Antibody Fv designs against a Fido domain-containing protein

The target is a Fido domain-containing protein from Meiothermus hypogaeus. Its binding site spans an N-terminal stretch of loop and strand, neighboring helices, and loops toward the C-terminus.

Target sequence: MALPSASFFYRYKGHRYPTGKLVEVLHRNALVRYGGLEGVRDKSALESALYAPISTAGGEDAYPTFFSKVAALGFRLVRNHAFHDANKRTAWLVVETTLHANNYYISRPAIEIEDIMVMMAAGYLSIEGFRVFLLIACNQDYTDKHL

Starting Fv: VH: QVQLQQSDAELVKPGASVKISCKASGYTFTDYFMHWAKQKPEQGLEWIGYIQPYNGNTKYNEKFKGKATLTADKSSSTAYMQLNSLTSEDSAVYFCKRTPEDHWGQGTTLTVSS VL: DIQMTQSPASLSVSVGETVTITCRASENIRVFVAWYQQKQGKSPQLLVYAADELADGVPSRFSGSGSGTQYSLKINSLQSEDFGSYYCQHEYELPHTFGGGTRLEIK

In silico complex, binder last:
Amino acid sequence: MALPSASFFYRYKGHRYPTGKLVEVLHRNALVRYGGLEGVRDKSALESALYAPISTAGGEDAYPTFFSKVAALGFRLVRNHAFHDANKRTAWLVVETTLHANNYYISRPAIEIEDIMVMMAAGYLSIEGFRVFLLIACNQDYTDKHL
Amino acid sequence: QVQLQQSDAELVKPGASVKISCKASGYTFTDYFMHWAKQKPEQGLEWIGYIQPYNGNTKYNEKFKGKATLTADKSSSTAYMQLNSLTSEDSAVYFCKRTPEDHWGQGTTLTVSS
Amino acid sequence: DIQMTQSPASLSVSVGETVTITCRASENIRVFVAWYQQKQGKSPQLLVYAADELADGVPSRFSGSGSGTQYSLKINSLQSEDFGSYYCQHEYELPHTFGGGTRLEIK
Repeated sequence: MALPSASFFYRYKGHRYPTGKLVEVLHRNALVRYGGLEGVRDKSALESALYAPISTAGGEDAYPTFFSKVAALGFRLVRNHAFHDANKRTAWLVVETTLHANNYYISRPAIEIEDIMVMMAAGYLSIEGFRVFLLIACNQDYTDKHL
Repeated sequence: QVQLQQSDAELVKPGASVKISCKASGYTFTDYFMHWAKQKPEQGLEWIGYIQPYNGNTKYNEKFKGKATLTADKSSSTAYMQLNSLTSEDSAVYFCKRTPEDHWGQGTTLTVSS
Repeated sequence: DIQMTQSPASLSVSVGETVTITCRASENIRVFVAWYQQKQGKSPQLLVYAADELADGVPSRFSGSGSGTQYSLKINSLQSEDFGSYYCQHEYELPHTFGGGTRLEIK
């Protein structure tokens, strides 16, 4: 499935997911506020993260639910270290923006979000752990298997 | 075909309450959010709030807290907005709107008159 | 709350002209702007969401653009059915505020 690069989002199985165009805008926004070196450090790492929502294994989606797809996206952005600077901040902006594009709004304090992103970057939080956090942050039942 | 069918126009007296319905068809009601908006004649739109029918979660514009109450009935695929303590300032057209992939109801005109 | 300042309030133009309507947000709303068309006596209809995504079934003469605080809706080669009112709305955070509207009238 080809990803449309002219728009900020693409649609897949009833949801909207970010394109490289959106990530570029959000990364520039992170740099303007907080400074740092501009640019993509690793193109392959960035592409791997952006394709997480449509990734398949054995002919099935590797991440079967919306929140698992978004969690994988954020996890790959942080862990793959795709940008020279503002990597965690950019990853969070992409995740938050994707949730908002699908009508899910975050209701957690900034300090808690920072702690979660630091934990994930350091290897202490799995994709499933991040999915659980995202469900809680969007006022969803964190035990829900369909989201 | 996605359709949001709102209840008929209402003429009510000040101090009364009214409950406007928005019946959804043509999609899975619990997969989307339902928003409500107010429009006075020849004026702009105001966002009132939303309900997530999947779990009943609501959020309100602070301006409408205490005025509007949003509910949803999953079994009938119908969202409701109750407006309390009506005054002439509540006279408007009220819309429901599905999100994402927006579709608007046809509007319900509320007239509050003594 | 985030305010959306929409301009112009009204515009008198002829069929075939190109029109641009703008919205400025009081805070950075990234790309979370929707544009609606409302014909007299009808409900609003979505034209554009996420600043630049054309809604299904909307003619390609409509386009949206912008990021940050500045957003535009452009209508190329205006058709007679395009007259009516236009609204922007941000969807970045709650409450989702609307712009004041633009009435597009035939000259």

All structures and changes in binding described here are predictions, with nothing measured. Numbering is sequential along each chain. Binder residues are marked heavy or light, and unmarked residues belong to the target. Each mutant is made from and compared with the incumbent, the best design so far.

1. Heavy Y54D and heavy N57L alter CDR-H2, where the tyrosine hydrogen-bonds to D144 and rests against it and L147, and the asparagine bonds to the N139 backbone. The binder is predicted to end up binding far worse. No reliable pose emerges. Aspartate may repel D144, and leucine's side chain cannot hydrogen-bond.

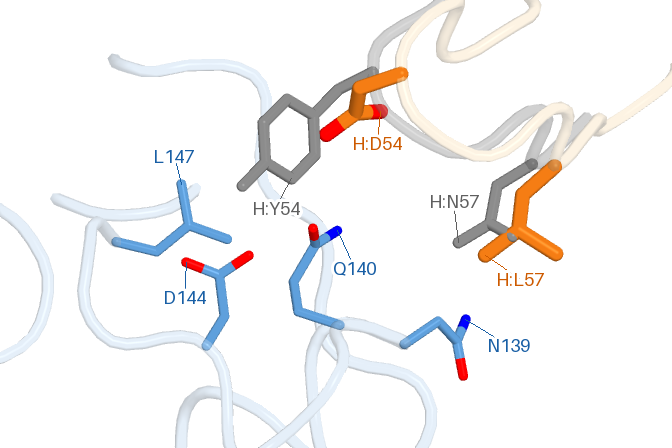
Heavy Y54D and N57L overlaid on the earlier pose near N139, D144 and L147, with old side chains gray, new ones orange and target residues blue. In every panel, a dashed line is a polar contact in that particular model; only those that persist from model to model count as bonds in the text.

2. Light F32G removes a CDR-L1 ring lying against T97, H100 and A101, while light E53Q neutralizes a CDR-L2 residue grazing S7 and F9. In the model, the pair appears to enhance binding greatly and becomes the incumbent. The glycine makes no lasting contact, and the glutamine meets S7. Heavy E101 gains a salt bridge to R11 and light L94 reaches Y105, while light R30 loses its bond to T97 and light H96 its packing on Y105. Less bulk may let the Fv seat better, but neither replacement is isolated.

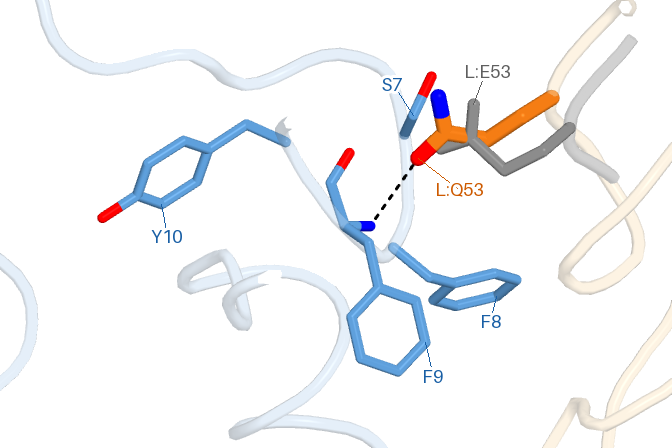
Light E53Q beside S7, F8, F9 and Y10.

3. Heavy F33Q, heavy T99N, light R30W and light E93L come together. The old residues respectively cover N103 and Y104, hydrogen-bond to N103, lean on L26, and brush Y105. Set against the incumbent, this mutant is a much weaker predicted binder. Its placement is uncertain, though losing the ring and altering the threonine could both unsettle the grip around N103.

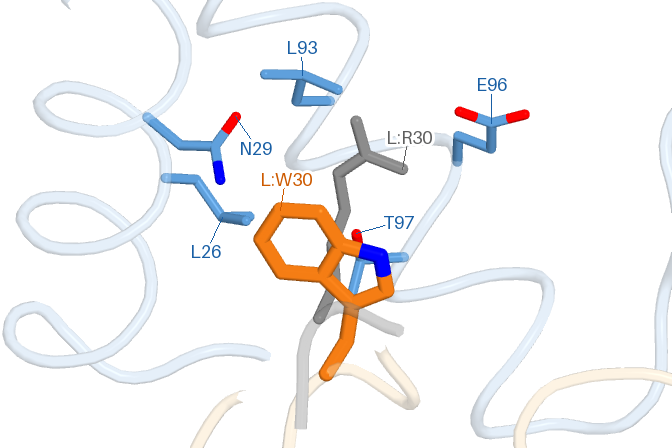
Light R30W near L26, N29, E96 and T97.

4. Light R30W and light Q53V replace the residues touching L26 and S7. Their predicted effect is to weaken binding sharply. Tryptophan contacts L26 and N29, valine contacts F9, and heavy Y54 comes off L147. The new packing may not make up for losing polar side chains, including a positive charge near E96.

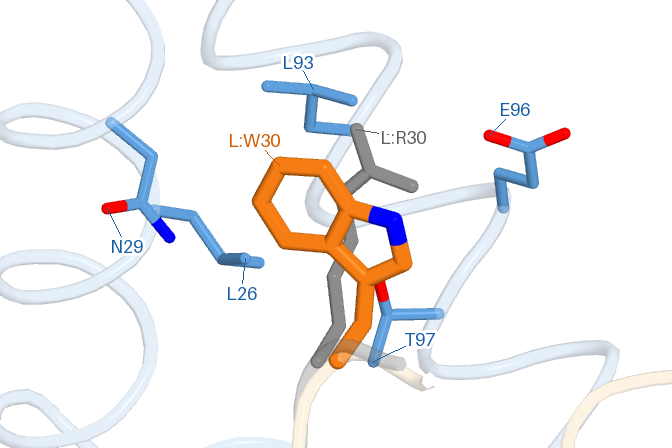
Light R30W with L26, N29, L93, E96 and T97.

5. Heavy Y54F and light Y92F each remove a hydroxyl. The heavy tyrosine engages D144 and L147, while the light one, in CDR-L3, lies against H100 and bonds to it through the backbone. With both applied, binding is expected to fall steeply. Heavy F54 still touches D144 but loses the hydrogen bond and L147. Light F92 keeps only the backbone bond, and light R30 regains T97. The lost bond to D144 is a plausible cause.

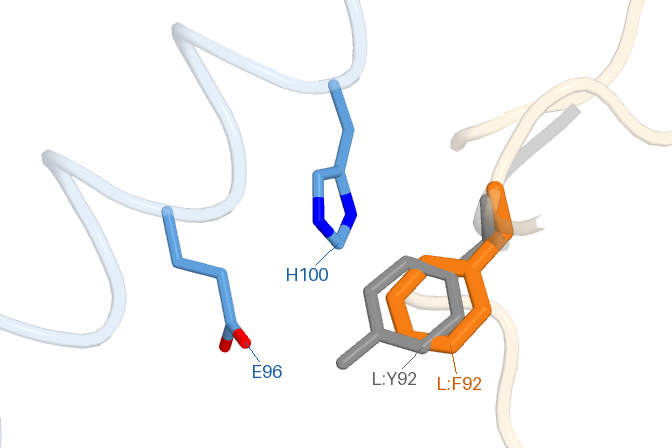
Light Y92F beside E96 and H100.

6. Heavy Y54M and heavy N57Q change the partners of D144, L147 and the N139 backbone. The prediction for this pair is strongly unfavorable. The model finds no dependable arrangement. Methionine lacks both ring and hydroxyl, and glutamine may be too long to reproduce the asparagine's bond.

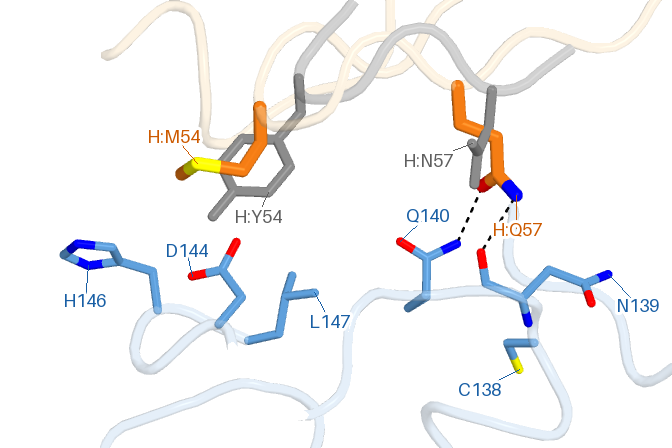
Heavy N57Q and Y54M near N139, Q140, D144 and L147.

7. Heavy T99L replaces a hydrogen-bond partner of N103, light V31Y and light A51L enlarge residues touching F8, and light Y92Q removes the ring against H100. The binder ends up with about the same predicted binding, and the incumbent stays. Heavy L99 only skims N103, light L51 stays on F8, and light Q92 keeps just the backbone bond. Light Y31 spreads across F8, F9 and T97, and light R30 bonds to T97, but light D52 loses S7 and F8. Gains and losses may cancel.

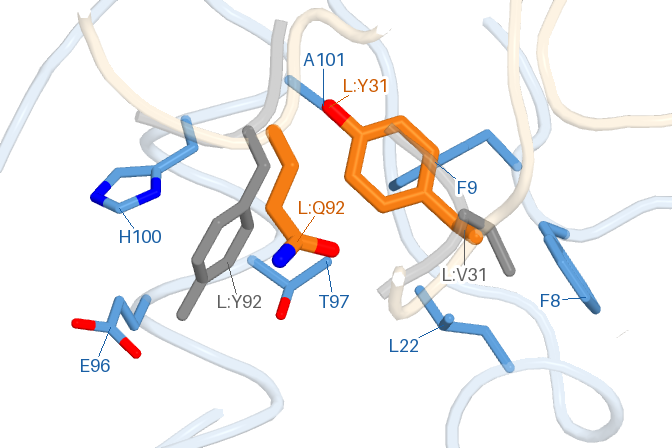
Light V31Y and Y92Q among F8, F9, T97 and H100.

8. Heavy P100F changes a CDR-H3 proline grazing R16 and N103. With it come light E91D, light E93A and light L94F, where the old residues respectively make a backbone bond to Y105, brush it and press against it. The combination is modeled to impair binding severely. Heavy F100 contacts R16 and N102, and light D91 and light F94 retain Y105, which light A93 leaves. The pose shifts, and heavy H35 and heavy T99 lose their bonds to N103. The larger rings may push the Fv out of register.

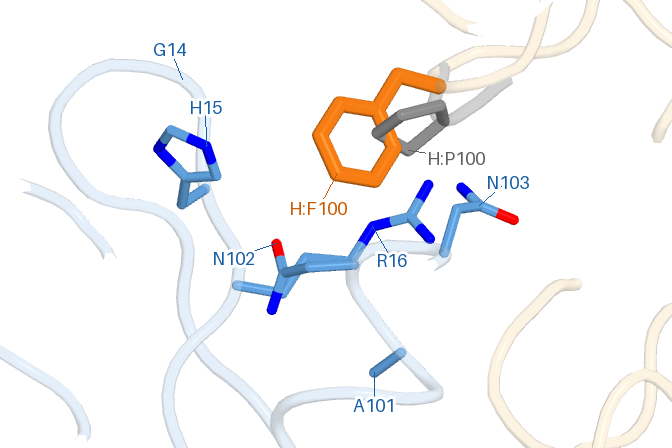
Heavy P100F near R16, N102 and N103.

9. Heavy Y50F and light L94V change residues resting on Y105, light Y49K a framework residue against R16, and light Y92W the ring on H100. Compared with the incumbent, this mutant is a stronger predicted binder and takes its place. Heavy F50 and light K49 keep their partners, while light V94 lets go. Light W92 retains the backbone bond and covers E96, T97 and H100. Heavy P100 gains a backbone bond to R16 and packing on N102, and heavy E101 a salt bridge to R16. The broader ring and better-engaged CDR-H3 may both contribute.

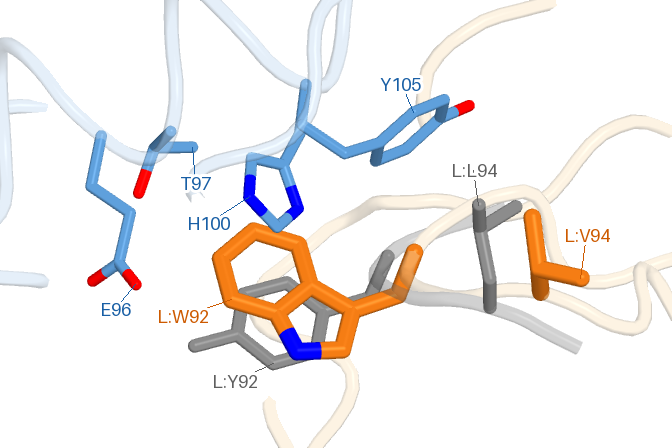
Light Y92W and L94V with E96, T97, H100 and Y105.

10. Heavy F33Y adds a hydroxyl to the ring on N103 and Y104, and heavy E101W replaces the acid paired with R11 and R16. What they do to predicted binding is weaken it greatly. No trustworthy pose results. Tryptophan cannot form those salt bridges, and the hydroxyl may crowd its surroundings.

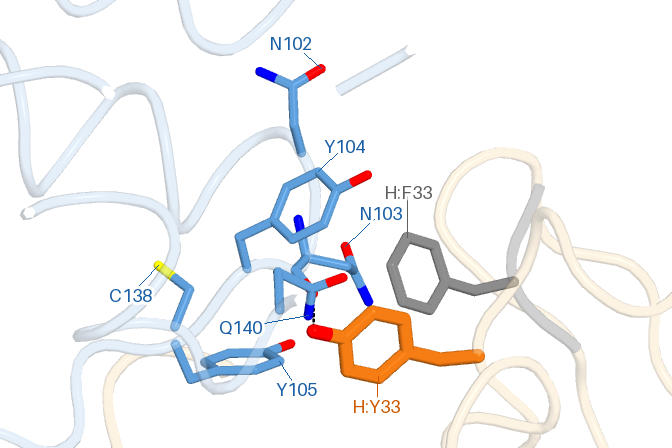
Heavy F33Y beside N103, Y104 and Y105.

11. Heavy F50Q replaces a ring on Y105, and heavy Q52L an amide bonded to Q140. With these in place, binding is expected to be much reduced. The complex is not modeled with any certainty. Each replacement reverses the local polarity, probably sacrificing aromatic packing and a hydrogen bond.

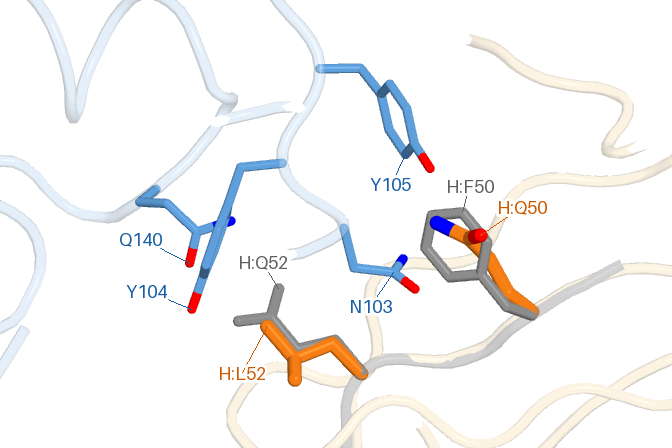
Heavy F50Q and Q52L overlaid on the earlier pose near Y105 and Q140.

12. Heavy F33Y, heavy N57K and heavy P100A alter contacts with N103 and Y104, with N139, and with R16 and N102, respectively. Light D52A replaces an acid that touches S7 and F8, bonds to the F8 backbone and pairs with K21. The computed effect is highly unfavorable. The pose is unresolved, and the lost salt bridge is only one candidate explanation.

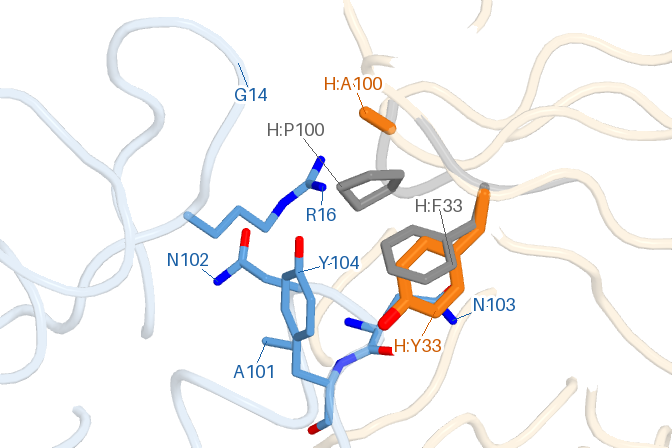
Heavy F33Y and P100A overlaid on the earlier pose near R16, N102, N103 and Y104.

13. Heavy Q52N shortens a partner of Q140, light K49Y restores the tyrosine beside R16, and light D52N removes the charge facing K21. Light Q53Y replaces a glutamine that now touches R11 and bonds to R16 and the F9 backbone. The binder ends up far worse in the prediction. It has no credible placement, perhaps because the polar network around CDR-L2 is disrupted.

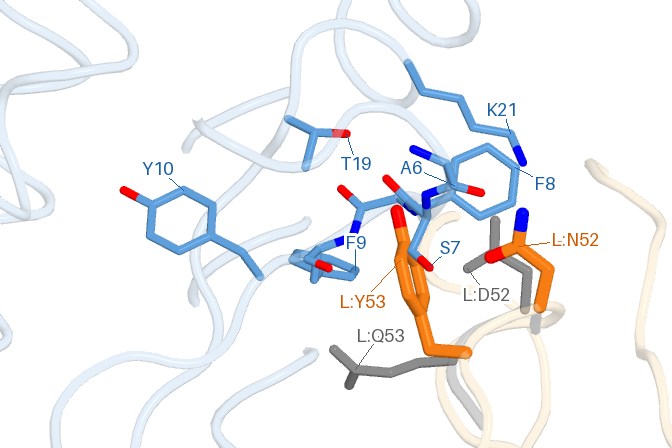
Light Q53Y and D52N overlaid on the earlier pose near S7, F8, F9 and K21.

14. Heavy T99N changes a hydrogen-bond partner of N103, and light W92L the ring across E96, T97 and H100. When modeled, they appear to impair binding heavily, leaving no well-defined pose. Leucine offers less surface, but a mutant with glutamine there held level, so heavy T99N may share responsibility.

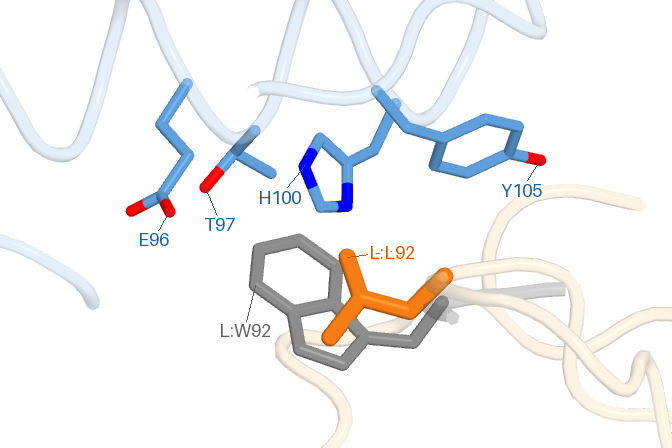
Light W92L overlaid on the earlier pose near E96, T97 and H100.

The best design is mutant 9, which carries heavy Y50F and light F32G, Y49K, E53Q, Y92W and L94V. It is predicted to bind far better than the start, with a confidently modeled interface.

Final Fv: VH: QVQLQQSDAELVKPGASVKISCKASGYTFTDYFMHWAKQKPEQGLEWIGFIQPYNGNTKYNEKFKGKATLTADKSSSTAYMQLNSLTSEDSAVYFCKRTPEDHWGQGTTLTVSS VL: DIQMTQSPASLSVSVGETVTITCRASENIRVGVAWYQQKQGKSPQLLVKAADQLADGVPSRFSGSGSGTQYSLKINSLQSEDFGSYYCQHEWEVPHTFGGGTRLEIK

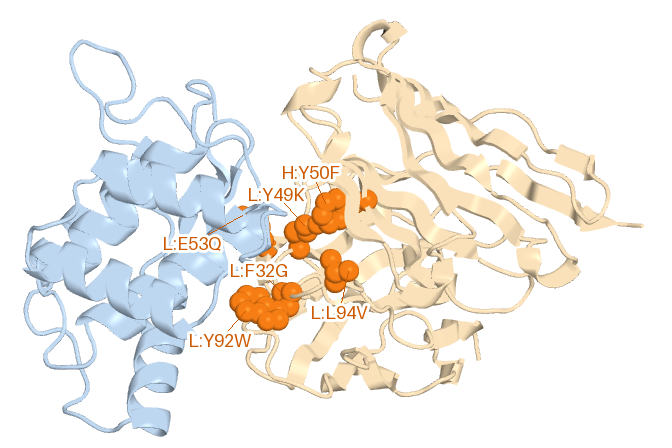
The final complex, with the target pale blue, the binder pale orange and side chains that differ from the start as orange spheres.

Since every mutant combines replacements, preferences at single positions remain inferences. On the heavy chain, the predictions favor phenylalanines at 33 and 50 against N103 to Y105, with heavy H35 and heavy T99 bonding to N103. They favor amides at heavy 52, 55 and 57 for Q140 and the N139 backbone, tyrosine at heavy 54 for D144 and L147, and proline at heavy 100.

Acids at heavy 101 and light 52 and 56 complement R11, R16 and K21. The light chain does best with glycine at 32, glutamine at 53, tryptophan at 92 over the H100 helix, and small nonpolar residues against F8 and F9, where added bulk brings no net predicted gain.

The predictions argue against replacing heavy Y54, disturbing the CDR-H2 amides or removing those acids. Heavy F33Y, heavy T99N and light R30W are also best avoided, as each appears only in mutants predicted to bind much worse.